Designing a minibinder against FtsE

The target is the cell division ATP-binding protein FtsE from Nitrospirota.

Target sequence: MIQLNNVTKVYNGIPVLENFTAKIDKGEFVFICGPTGSGKSTLLKLIFCEEVPDSGQIIFQDEDISDINRSRIPYIRRSIGFVFQDSRLLLHKTVYDNISIVLRVTGFSWKDTENRVKETLRLVGMEDRIYAVSKELSGGEQQKVAISRAIVKDPLVLLADEPTGNLDSKSALEIFQILEKVNKTGTTIVIATHDYDIVNKMKKKVISLENAQRA

Starting binder sequence: SRIEELVKFLEKLKKILKEGGGSDKAHDKVKKEAEKYLKKFEEEVEEEGEEDDEDNILIRYILEIVVDAAEIGQDLDEEALAFWIKKLRKKLAQ

The two are predicted to dock like this:
């Protein structure tokens, strides 16, 4: 699914990633671990084609995306859902509005959109809040909506950048359990996190940026 | 017509997204341009008393979708805009 070969990314003369190598297979659930500032977010941005590596190679579904033609980027991104630490919800809009925008922007019918949004909200346990205004939600509920928005288009890969970084332990556990449910549907999951307690408990594949920097 | 003007505007936004490769910077620029257009459009429609015109309702709907999707920053791309441009051109051909 995703392969990085000797990837280096430098900002203002400072290497954030240096000769980083990793492989993520289709259907895997993978943690990217490291302290704040270790390059976890940069790694996800490189996969999402938001940043370009300074050297090395990145392959997504057998396509080299390291020096990708700009016309190809939309096709790559339509296969990728992205969950941000701060959720990036439209706070004055409903749960429905925040999720449905993903489908409406590409012209899905109102009926098909409503059905897909409801199905997605059932998966994350939020169907009863479908018309609630998003600013009224807890942080944990807001992240469940953000996950729903990221998966409603049925992506091949879900990238999550510190998805529980602003949440208490109970809410964090719920988010990881939801991500496991999404993975069981066939979606490849890549989570950047520094929550070593959860990482150690879940016995999933781990890629450590601390060790990669020393390699 | 306002539909023709919107088509030209959406083509401009499509070019911004194509050149920016879907970056946060490109989406920020698209959001700002769409908000400016929407504000000017709403002022003109209010001054002329045309808020209930079917074309103006459609234009507002599309512009609001574009603004919201650009703020989120991951699902607004050139193909999405091409869909709306095609739909609008079909309406003009009626």
């Amino acid at each position: 699914m995703i392969q990085l070969n000797n990837v280096t990314k430098v900002y203002n003369g400072i290497p954030v990633l240096e000769n980083f190598t990793a492989k993520i297979d289709k259907g895997e659930f993978v943690f990217i671990c490291g302290p704040t500032g270790s390059g976890k977010s940069t790694l996800l941005k490189l996969i999402f084609c938001e940043e370009v590596p300074d050297s090395g190679q990145i392959i997504f579904q057998d396509e080299d995306i390291s020096d990708i033609n700009r016309s190809r980027i939309p096709y790559i991104r339509r296969s990728i859902g992205f969950v941000f630490q701060d959720s990036r919800l439209l706070l004055h809009k409903t749960v429905y509005d925040n999720i449905s925008i993903v489908l409406r922007v590409t012209g899905f019918s109102w009926k098909d959109t409503e059905n897909r949004v409801k199905e997605t909200l059932r998966l994350v346990g939020m169907e009863d809040r479908i018309y609630a205004v998003s600013k009224e939600l807890s942080g944990g509920e807001q992240q469940k909506v953000a996950i729903s928005r990221a998966i409603v288009k049925d992506p091949l890969v879900l990238l999550a950048d510190e998805p529980t970084g602003n949440l208490d332990s109970k809410s964090a556990l719920e988010i990881f359990q939801i991500l496991e449910k999404v993975n069981k549907t066939g979606t490849t999951i890549v989570i950047a996190t520094h929550d070593y307690d959860i990482v150690n408990k879940m016995k999933k594949k781990v890629i450590s940026l601390e060790n990669a920097q020393r390699a | 017509s306002r539909i023709e003007e919107l088509v030209k505007f959406l083509e401009k936004l499509k070019k911004i997204l194509k050149e920016g490769g879907g970056s946060d910077k490109a989406h920020d620029k698209v959001k700002k341009e769409a908000e400016k257009y929407l504000k000017k459009f709403e002022e003109e429609v209010e001054e002329e008393g045309e808020e209930d015109d079917e074309d103006n309702i459609l234009i507002r709907y599309i512009l609001e979708i574009v603004v919201d999707a650009a703020e989120i920053g991951q699902d607004l791309d050139e193909e999405a805009l091409a869909f709306w441009i095609k739909k609008l051109r079909k309406k003009l051909a009626q």

All structures and binding effects described here are computed, not measured.

Is the binder's I72N, W84V variant predicted to weaken or strengthen association with the target? It weakens it greatly. In the starting design, I72 on helix 3 lies against target L90 and R149, while W84 on helix 4 hydrogen-bonds to the backbone of target V105. Asparagine is a polar substitute for isoleucine, and valine's side chain cannot donate a hydrogen bond. Either could matter, but the candidate cannot be placed reliably on the target. The starting design remains the parent sequence, on which the next candidate is built.

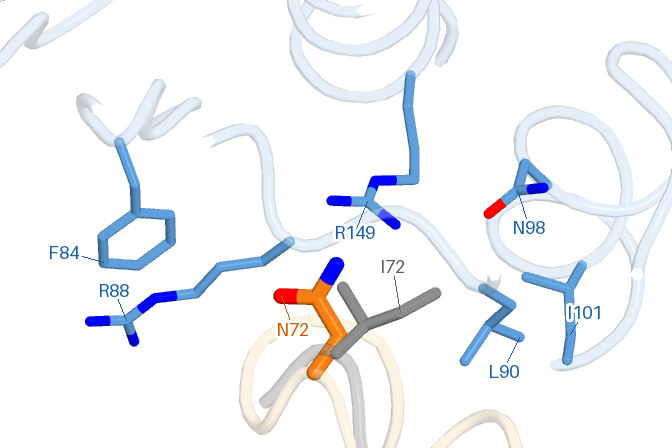
Binder I72N is shown near target L90, I101 and R149, with the old side chain gray, the new one orange and target residues blue. Only one of the repeated predictions is pictured each time, with dashes for its possible hydrogen bonds; the text counts only contacts that most of the models share.

With D24V and I72W, is predicted binding increased, decreased or unchanged? Sharply decreased. Valine on helix 2 cannot keep binder D24's salt bridge to target R88, and tryptophan may be too bulky for the space beside target L90. No dependable pose emerges, and the two effects cannot be separated.

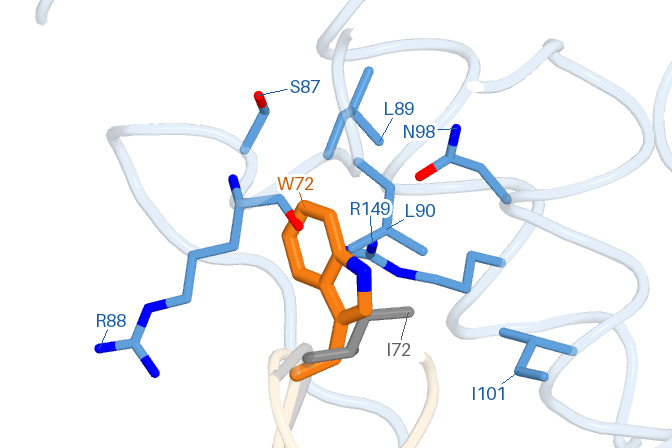
Binder I72W is laid onto the earlier pose, near target R88, L90, I101 and R149.

Can I order G22L with D75G without expecting to lose binding? Yes, predicted binding improves. Both are loop replacements. Binder L22 keeps glycine's backbone hydrogen bond to target R77 and adds side-chain contact with target P74 and R77. Binder G75 gives up a salt bridge to target K153 and now only grazes target V102. The added nonpolar contact plausibly helps, though neither replacement is tested alone. This candidate becomes the parent sequence.

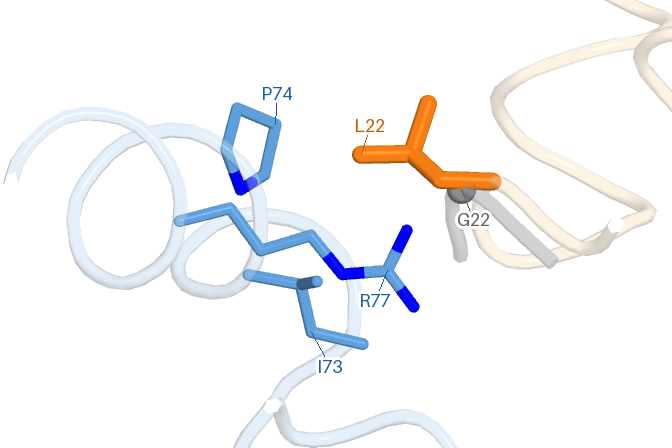
Binder G22L is shown beside target I73, P74 and R77.

Gain, loss or no change from A69Y, Q74R and E79K? A large predicted loss. In the parent sequence, A69 sits against target V105, Q74 hydrogen-bonds to the backbone of target F82, and E79 hydrogen-bonds to target Y75. Tyrosine may crowd a tight spot, and the new positive charges may suit this arginine-rich surface poorly. Without a trustworthy pose, both ideas remain guesses.

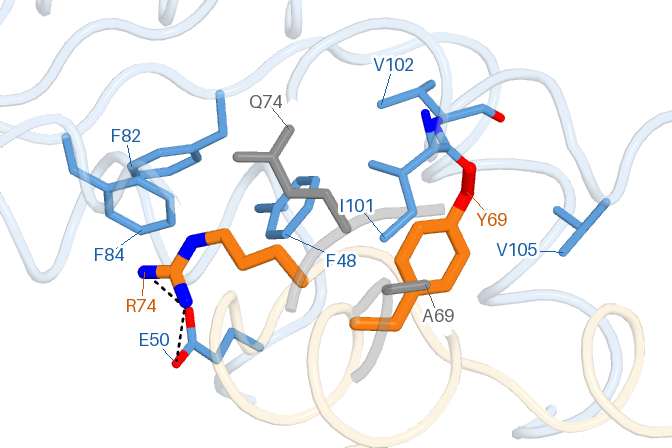
Binder Q74R and A69Y are shown with target F82, F84, I101 and V105.

Does I65L weaken or strengthen the modelled association? It strengthens it. On helix 3, isoleucine meets target I101 and R104; leucine keeps both and also reaches target V105. The two side chains are the same size, so leucine's different branching probably fits this nonpolar patch better. L65 joins the parent sequence.

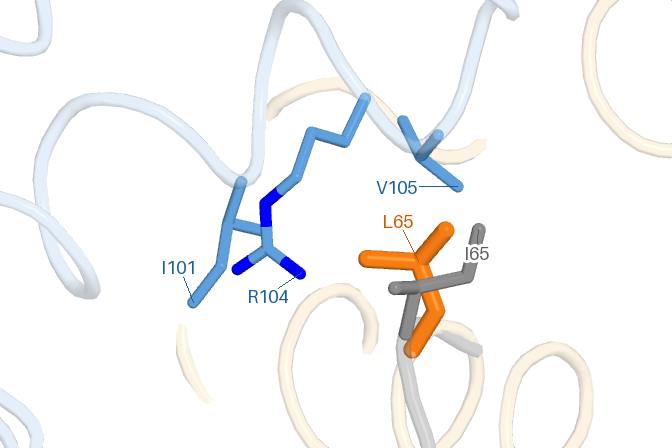
Binder I65L is shown with target I101, R104 and V105.

Would you class predicted binding after E5K and V45T as increased, decreased or unchanged? Essentially unchanged. These binder positions, on helices 1 and 2, make no lasting contact with the target before or after. Binder A80 loses touch with target V105 at no evident cost. Neither replacement is kept.

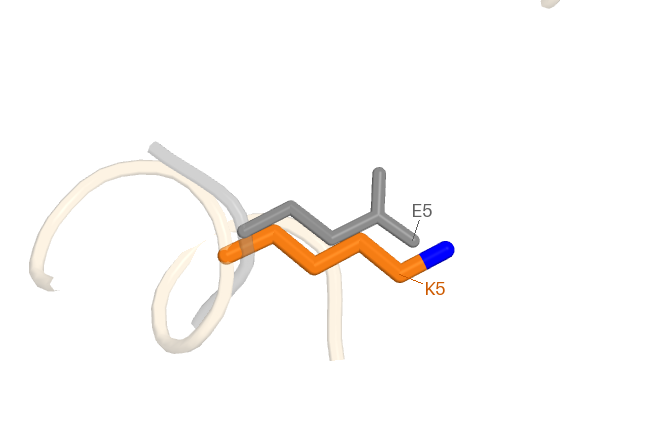
Binder E5K is shown with no target residue close enough to draw.

Is A80S safe to order if I want to preserve binding? No, binding is predicted to drop. Alanine on helix 4 touches target V105 and T106, whereas serine touches only T106. Since the previous candidate sheds that V105 contact harmlessly, the cost may come from putting a hydroxyl in snug, largely nonpolar surroundings.

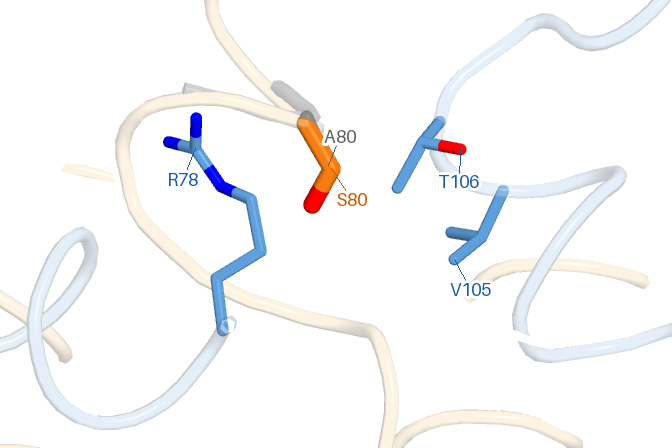
Binder A80S is shown with target R78, V105 and T106.

Does D77W bring a gain, a loss or no change? A predicted loss. The binder's loop aspartate rests against target P74 and forms a salt bridge with target R78, while tryptophan finds no stable partner. The pose shifts, and binder E19 and L22 lose their backbone hydrogen bonds to target R70 and R77. Some new contacts form, but the charge pair appears to help hold the binder in position.

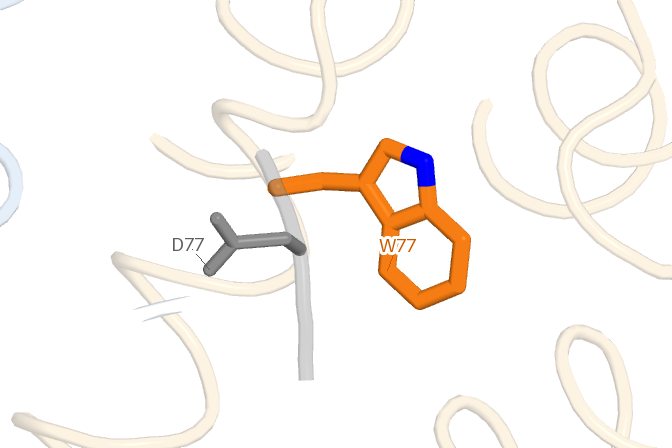
Binder D77W is shown with the old binder laid onto the new pose and no target residue near enough to draw.

Do E79D, A80I and F83Y together weaken or strengthen the computed association? They weaken it greatly. All three helix 4 residues still touch the target: D79 trades target Y75 for P74, I80 retains target V105 and T106, and Y83 reaches target T106 as well as G107. Those contacts do not explain the result. Elsewhere, binder A69 parts from target V105 and binder E19 from target R70, so added bulk may disturb the fit.

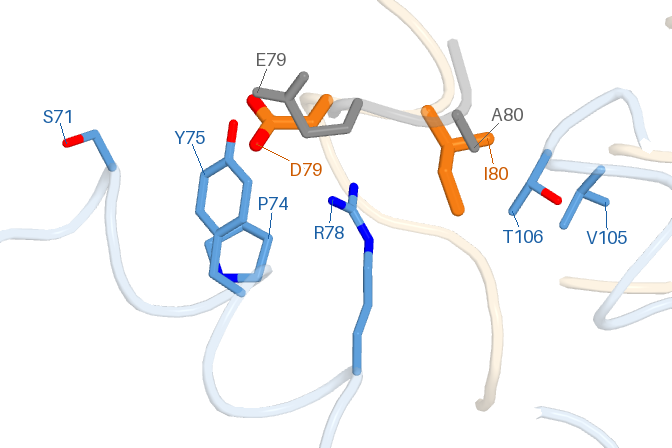
Binder A80I and E79D are shown with target P74, Y75, V105 and T106.

Does E79Q leave predicted binding increased, decreased or unchanged? About unchanged. Glutamine keeps the contact with target Y75 and adds target P74, suggesting that a negative charge here is dispensable in this parent sequence. The replacement is not carried forward.

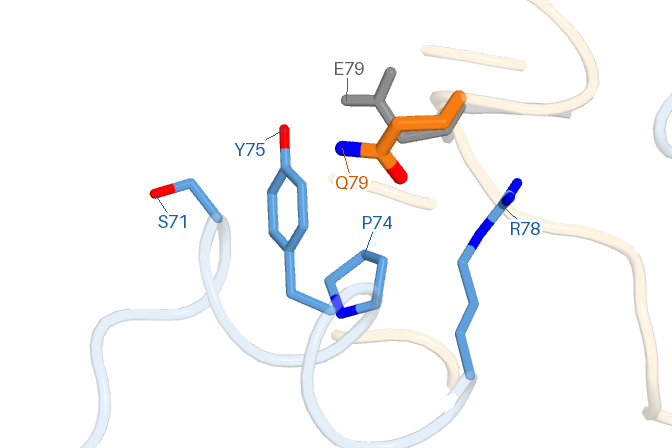
Binder E79Q is shown with target P74, Y75 and R78.

Can I order A80M without worrying about losing binding? No, predicted binding falls steeply. Methionine touches target V105 but loses T106, while binder A69 separates from target V105 and binder L22 from target P74. A long side chain may prop the surfaces apart. Taken with the serine and isoleucine candidates, this suggests that binder position 80 needs something both small and nonpolar.

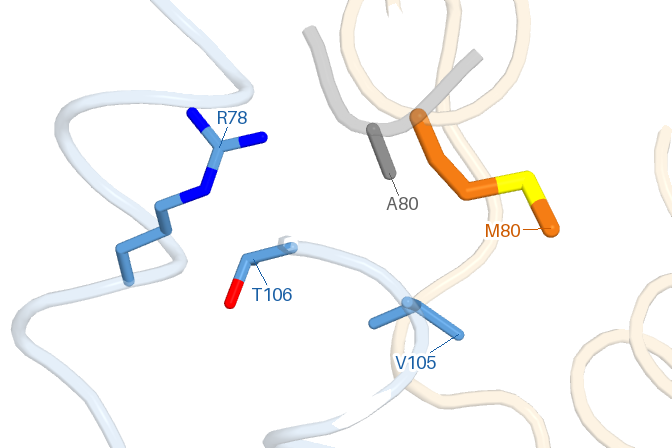
Binder A80M is shown with target R78, V105 and T106.

Gain, loss or no change from A69G? A large predicted loss. Alanine's methyl group on helix 3 sits against target V105, whereas glycine merely brushes target I101. Removing the methyl probably leaves a gap, and glycine's flexibility may also loosen the helix.

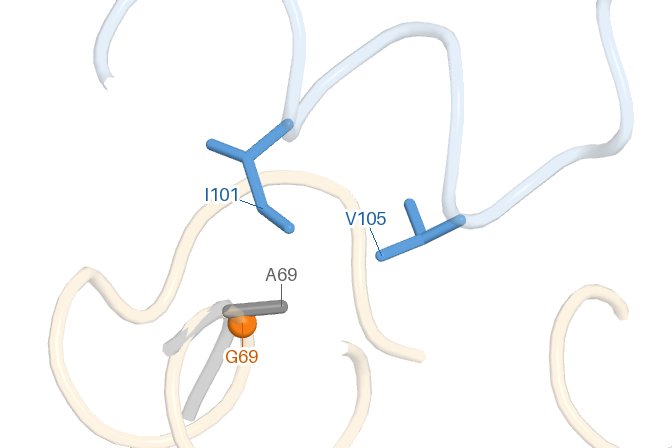
Binder A69G is shown with target I101 and V105.

Is the H27Y, Q74E, E78P candidate expected to associate more weakly or more strongly? More strongly. Binder position 27, on helix 2, has no persistent target contact either way. In the loop, E74 loses glutamine's hydrogen bond to the backbone of target F82. At the start of helix 4, P78 settles against target P74, which glutamate hardly reached. Binder L76 also gains contact with target V105, and binder E79 forms a salt bridge with target R78. Proline often suits the start of a helix and may organize this stretch, but no single replacement can take the credit. All three enter the parent sequence.

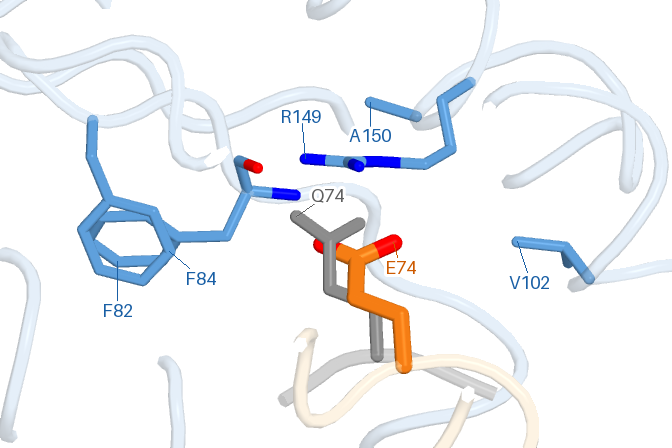
Binder Q74E is shown with target F82, V102 and R149.

How would you classify predicted binding with L65F and F83Y: increased, decreased or unchanged? Decreased. Binder F65 meets the same target residues as leucine, while Y83 moves from target G107 to V105. Around them, binder A69 and L76 lose target V105 as binder A80 and W84 gain it. The larger side chains may rearrange an already good fit, although their effects cannot be told apart.

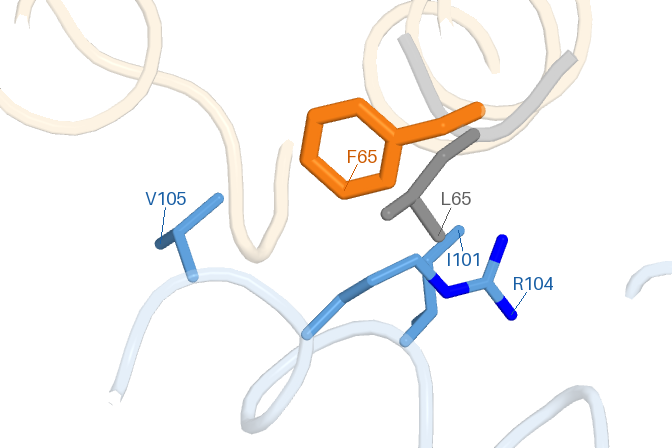
Binder L65F is shown with target I101, R104 and V105.

Can I order L6A and expect to keep binding? Yes, predicted binding holds about steady. Neither leucine nor alanine at this helix 1 position consistently touches the target, and the parent sequence stays as it is.

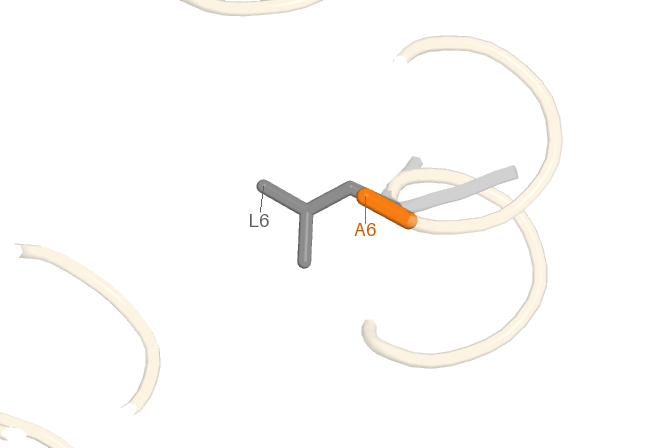
Binder L6A is shown with no target residue close enough to draw.

The best design overall carries G22L, H27Y, I65L, Q74E, D75G and E78P. It is predicted to be far better than the starting design, with a confidently modelled interface.

Final binder sequence: SRIEELVKFLEKLKKILKEGGLSDKAYDKVKKEAEKYLKKFEEEVEEEGEEDDEDNILIRYILELVVDAAEIGEGLDPEALAFWIKKLRKKLAQ

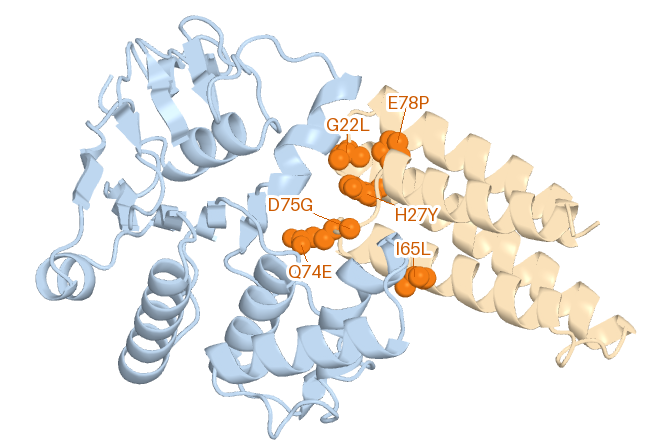
The whole final complex is shown with the target pale blue, the binder pale orange and side chains that differ from the start as orange spheres.

So what does this target want from a binder? The predictions favor closely fitted nonpolar side chains over target L90, I101, V105 and T106: leucine at binder position 65, alanine at 69 and 80, and probably isoleucine at 72. Around that patch, they favor binder D77 paired with target R78. The best design also retains binder D68's salt bridge to target K93, which is never varied, and binder W84's hydrogen bond to the backbone of target V105. Binder L22 and P78 add contact with target P74, though each arrives alongside other replacements.

The predictions argue against glycine at binder position 69, polarity or bulk at 80, and tryptophan at 77. With less certainty, because the replacements come in groups, they also discourage aromatic rings at 65, 69 and 72, asparagine at 72, tyrosine at 83 and valine at 84.